The target is a toxin from Nocardia, possibly a single domain of it.

Target sequence: MSDALAQVGGLPVEVAVDYAELIAFLELTPWEGPPYSDDIPDGEMRRMVFGPDGAGLAVYVVLEQERRVVVVHVAWVR

Starting nanobody, numbered sequentially along the chain: EVQLVESGGGLVQPGGSLRLSCAASGSISNIRVQAWYRQAPGKGRELVAGISRSGRIAYADSVKGRFTISRDNAKNTLYLQMNSLRPEDTAVYYCAFSLTVSLREDAFDYWGQGTLVTVSS

The two are predicted to dock like this:
Amino acid sequence: MSDALAQVGGLPVEVAVDYAELIAFLELTPWEGPPYSDDIPDGEMRRMVFGPDGAGLAVYVVLEQERRVVVVHVAWVR
Amino acid sequence: EVQLVESGGGLVQPGGSLRLSCAASGSISNIRVQAWYRQAPGKGRELVAGISRSGRIAYADSVKGRFTISRDNAKNTLYLQMNSLRPEDTAVYYCAFSLTVSLREDAFDYWGQGTLVTVSS
């Protein structure tokens, strides 16, 4: 949680906007992201790309009972 | 100021198709989310589909696979292609535009007046 918050705070403004779009839309379709590990295809830990050319990666966990997602890692290359 | 006008509603039999259009007047350069909502008689208004400025799309589960949201930025027009229509799709359909990145109903800043879709045999 705190790692993800620090990682988002370091994003350029235009990348942070795309991240916010991802999160807002993902809460409606939380299982859309592929599994974080292909060995656990039904796993609650998922991933989605964001930003220009897909240079950002968000790793999140689906909390289905609460109808929410929790972002646990954000990485941006470039 | 943005004004939204929906069109394309009508009476259609189950299994049929309709294409809704939402024409926007004014500048939409600050719009971050464009969406379709619907309201069936006696029910609350519900999200049908949304599209972000960057092109991310979300659908309500009840319409996924049957409805397609799209837009033509050159014409400032949002579309909803509705296929395999069912009686439960009967509703007034509204387009809505938001200045913020949100799909919450209360976050939308501009609303059209709605277009009626009736699916009945």

All structures and outcomes here are computed predictions, not measurements, and real binding may differ.

Trial 1 makes two mutations in the binder, R56F in CDR2 and L103W in CDR3. R56 forms a salt bridge with target D18, hydrogen bonds to the V49 backbone and lies against E21, L22 and F25, while L103 rests on target F25 and L28. The modelled interface improves, and this variant becomes the current lead. F56 gives up both polar links but keeps the packing and adds target M48, and W103 covers target A24 and L28. Aromatic rings plausibly suit this largely nonpolar surface, though the two contributions are not separated here.

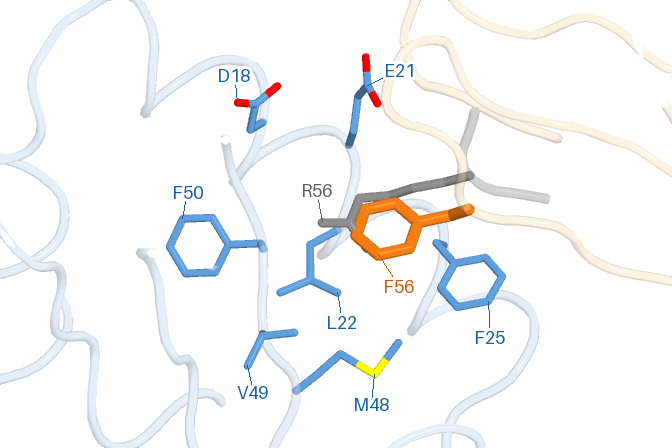
R56F among target D18, E21, L22, F25 and M48, with the old side chain gray, the new one orange and target residues blue. Dashes in these pictures mark polar contacts in a single prediction; the text goes by what most predictions agree on, which may be fewer bonds.

Trial 2 tries S52G and R53L in CDR2. S52 sits against target E21 and hydrogen bonds to it, whereas R53 only grazes it. The modelled interaction gets much weaker. G52 has no steady contact, and L53 stays marginal. The lost serine hydroxyl is a likely cause, although removing a positive charge near the glutamate may also matter.

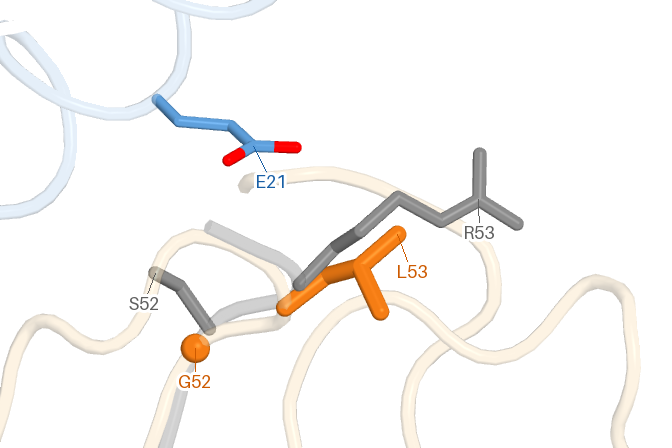
S52G and R53L beside target E21.

Trial 3 combines S52K with I57F, replacing the serine bonded to target E21 and a CDR2 isoleucine that brushes target F25. The modelled interface deteriorates sharply. The binder can no longer be placed reliably, so its new contacts are unknown. Lysine could complement E21 in charge, but may be too long for this spot.

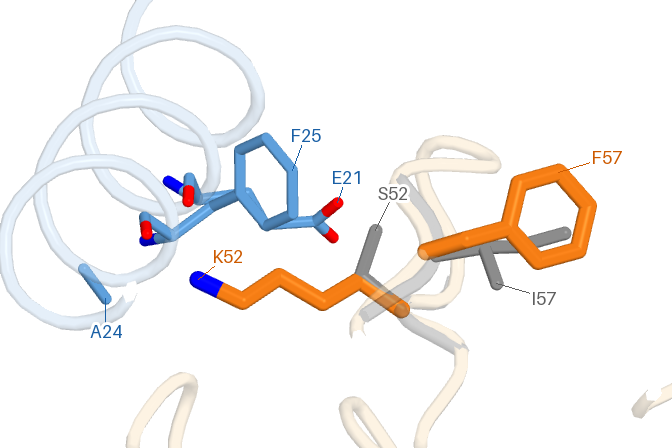
S52K and I57F, overlaid on the current lead's pose, near target E21, A24 and F25.

In trial 4, S52N and S54V replace two CDR2 serines that both hydrogen bond to target E21. The result is a far weaker modelled interaction. N52 only skims target E21 and F25, and V54 leans on E21 without bonding to it. Salt bridges appear from binder R32 to target E21 and from binder R53 to target D18, but they apparently cannot make up for the lost hydrogen bonds.

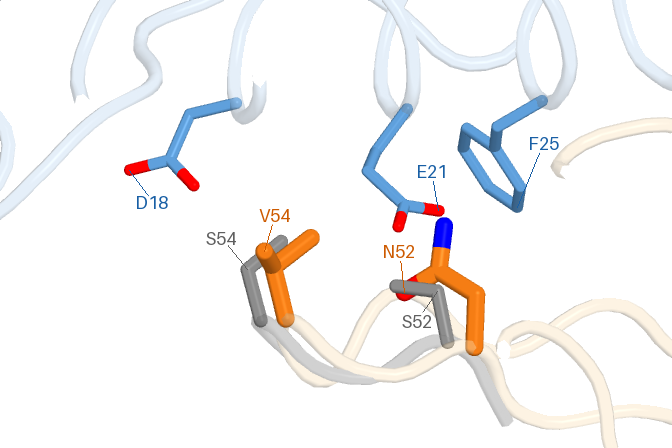
S52N and S54V with target D18, E21 and F25.

Trial 5 introduces I57A and V101Q. I57 has only a glancing contact with target F25, while V101, in CDR3, fits against A20, E21 and A24 on the target helix. The modelled interface deteriorates. A57 remains peripheral, and Q101 gains a hydrogen bond to the target V17 backbone but loses A24. A compact nonpolar side chain may match the two alanines better, though I57A could share the blame.

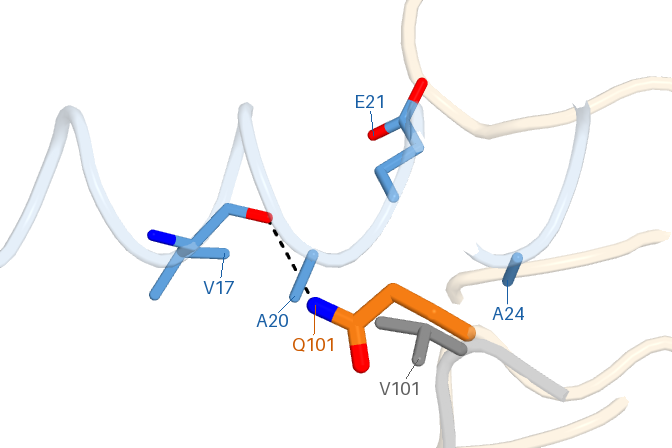
V101Q near target V17, A20, E21 and A24.

Trial 6 makes the single mutation S54R, at a serine that holds target E21 through side-chain and backbone hydrogen bonds. The modelled interaction is essentially unchanged, and the current lead keeps S54. R54 retains the backbone bond, lies along target D18, E21 and P52, and forms a salt bridge with D18. These gains seem to roughly offset the lost hydroxyl bond.

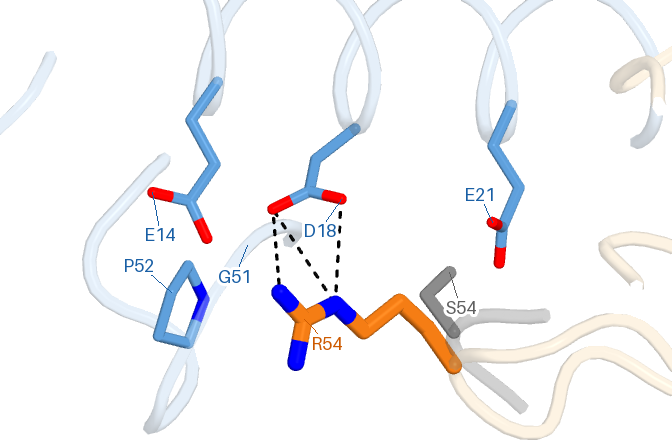
S54R with target E14, D18, E21, G51 and P52.

Trial 7 tests W103I, where the tryptophan covers target A24 and L28. This weakens the modelled interaction. I103 contacts target F25 and L28, as the original leucine did, and binder V101 also loses A24. Binder V33 and S52 regain target F25, but the broad ring appears to fit this face of the helix better than a smaller aliphatic group.

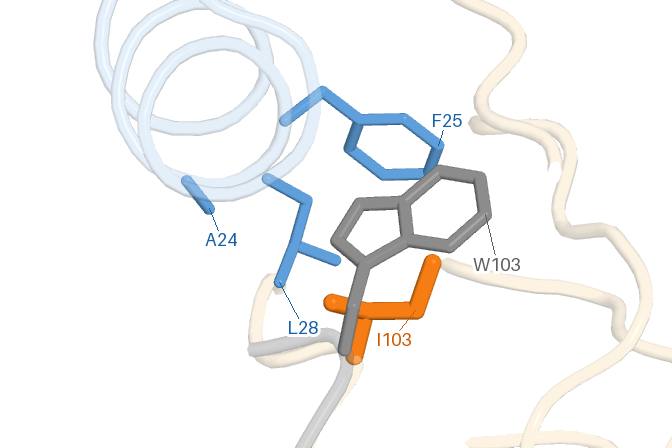
W103I against target A24, F25 and L28.

Trial 8 is S102T, at a CDR3 serine that just reaches target A24. The modelled interface deteriorates severely, leaving no dependable placement for the binder. The contacts do not explain so large an effect from one methyl group. Threonine's branching might disturb the loop between binder V101 and W103.

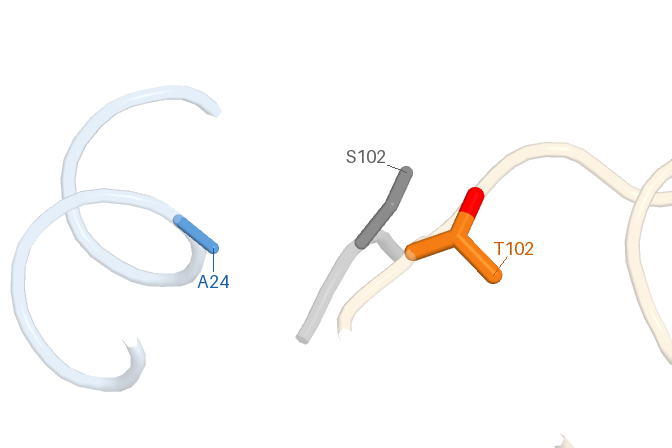
S102T next to target A24.

Trial 9 pairs R32K in CDR1 with F56Q. R32 grazes target V17, and F56 nestles among target E21, L22, F25 and M48. The modelled interaction becomes much weaker, and the arrangement of the complex is uncertain. Putting a polar amide on a mostly hydrophobic patch is the more obvious suspect, but neither mutation is tested alone.

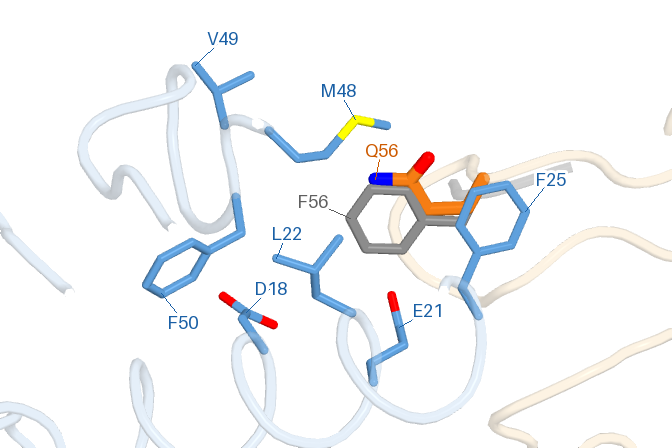
F56Q among target E21, L22, F25, M48 and their neighbors.

Trial 10 applies S54P and F56L to the serine bonded to target E21 and the ring that reaches target L22, F25 and M48. A large deterioration of the modelled interface follows, with no trustworthy contacts to inspect. Proline has neither a hydroxyl nor a backbone NH to donate, and leucine offers less surface than phenylalanine. Either could be responsible.

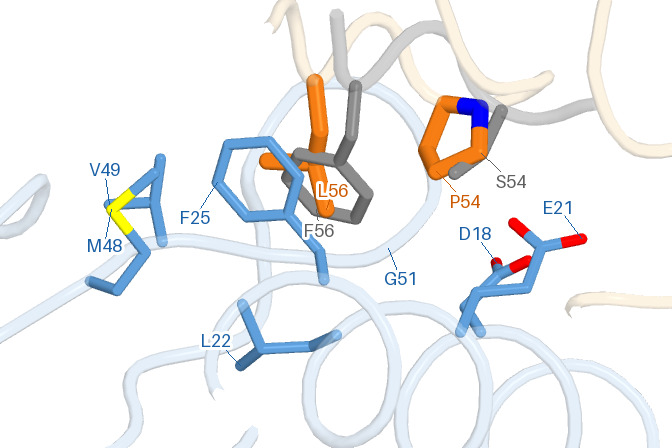
S54P and F56L near target D18, E21, L22, F25 and M48.

Trial 11 brings F56Y and A58K into CDR2. F56 contacts target E21, L22, F25 and M48, while A58 lies at the fringe of target F25 and L28. The modelled interaction weakens greatly, and the binder's position is unresolved. Burying a hydroxyl or placing a charge beside nonpolar residues could each be costly.

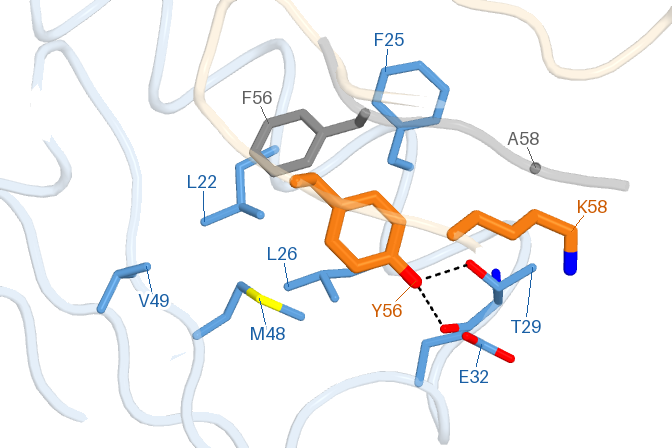
F56Y and A58K with target L22, F25, T29, E32 and M48.

In trial 12, R32Q changes the arginine that brushes target V17, and S52R changes the serine bonded to target E21. The modelled interface deteriorates badly, and no reliable binding geometry emerges. Glycine, lysine, asparagine and arginine at binder position 52 have now all accompanied large losses. This suggests a need for a small hydrogen-bond donor, although each came with a second mutation.

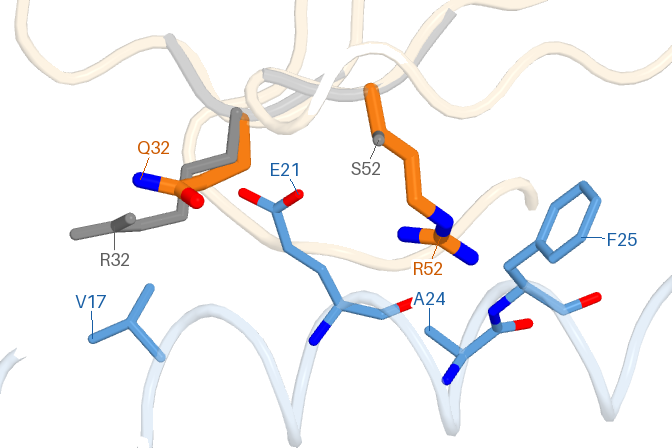
R32Q and S52R, overlaid on the current lead's pose, near target V17, E21, A24 and F25.

Trial 13 combines F56W with the reversion W103L. In the current lead, F56 meets target E21, L22, F25 and M48, and W103 meets target A24 and L28. The modelled interaction gets weaker. W56 adds target F50 and a hydrogen bond to D18, but L103 trades target A24 for F25, and binder V101 loses target A20 and A24. The resemblance to W103I suggests that poorer CDR3 packing outweighs any gain at position 56.

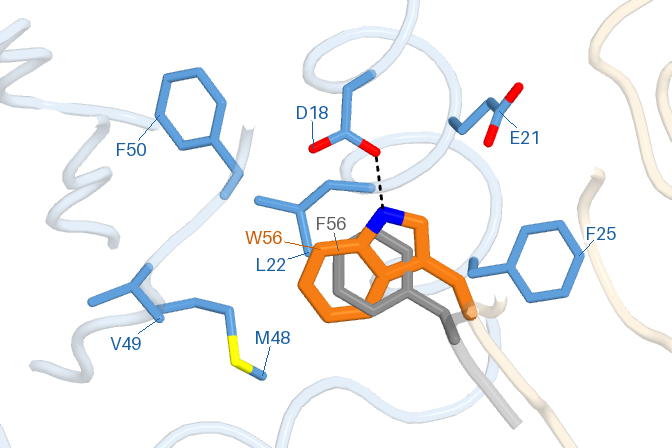
F56W among target D18, E21, L22, F25, M48 and F50.

Trial 14 makes R32F and S54R. R32 has only slight contact with target V17, and S54 hydrogen bonds to target E21. The modelled interface improves, and both mutations enter the current lead. F32 rests against target V17, R54 repeats its contacts from trial 6, and binder R53 now forms salt bridges with target D18 and E21. Since S54R alone was neutral, R32F appears to supply the gain, at least alongside R54, perhaps by covering V17 and helping R53 reach the acidic pair.

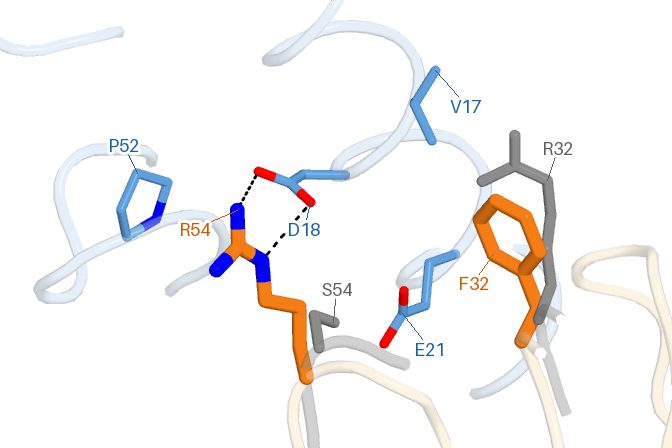
R32F and S54R with target V17, D18, E21 and P52.

Trial 15 tests A58Y, at an alanine that now just skims target F25, L28 and T29. The modelled interaction gets stronger, so Y58 is carried forward. The tyrosine lies against target L28 and T29, probably filling space that a methyl group leaves open.

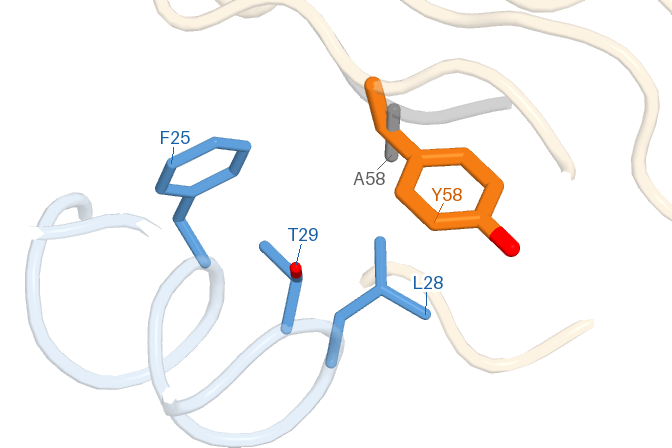
A58Y beside target F25, L28 and T29.

Trial 16 makes R54F, replacing the arginine that contacts target D18, E21 and P52 and pairs its charge with D18. The modelled interface deteriorates steeply, and the current lead keeps R54. F54 preserves the packing and the backbone hydrogen bond to target E21, but has no salt bridge. Serine served about as well as arginine earlier, so the likely problem is a nonpolar ring covering two carboxylates without offering a polar side chain.

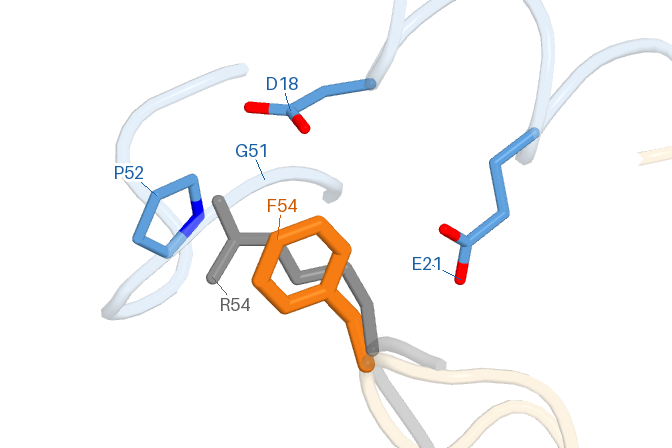
R54F near target D18, E21, G51 and P52.

The best design overall is that of trial 15, carrying R32F, S54R, R56F, A58Y and L103W. Its modelled interface is much improved over the start and is predicted with moderate confidence.

Final nanobody: EVQLVESGGGLVQPGGSLRLSCAASGSISNIFVQAWYRQAPGKGRELVAGISRRGFIYYADSVKGRFTISRDNAKNTLYLQMNSLRPEDTAVYYCAFSLTVSWREDAFDYWGQGTLVTVSS

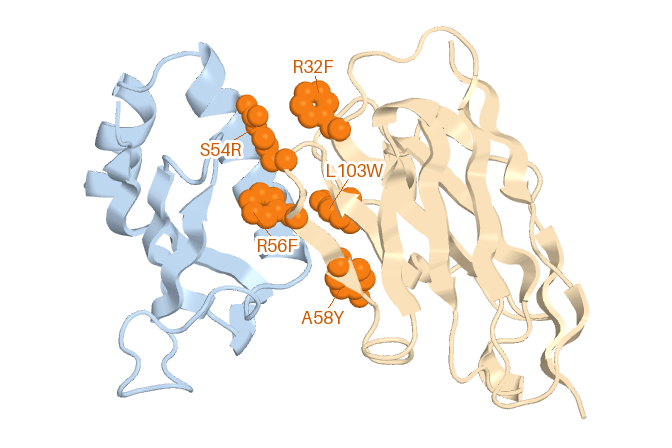
The final complex, with the target pale blue, the binder pale orange and the side chains that differ from the start as orange spheres.

The predictions favor a binder that meets the target helix with polar groups at its acidic end and aromatic rings along its nonpolar face. Target D18 and E21 are served by binder CDR2, with a small hydroxyl at position 52 and arginines at 53 and 54. Serine is a plausible alternative at 54, though untested alongside F32. For packing, the predictions favor binder F32 on target V17, F56 on target L22, F25, M48 and F50, and Y58 on target L28 and T29. In CDR3 they favor a compact V101 over target A20, E21 and A24, and a broad W103 across target A24, F25 and L28.

The clearest things to avoid in the binder, each shown by a single mutation, are phenylalanine at 54, threonine at 102 and the smaller isoleucine at 103. Paired mutations also argue, less directly, against replacing S52 or F56, or placing lysine at 58 or glutamine at 101.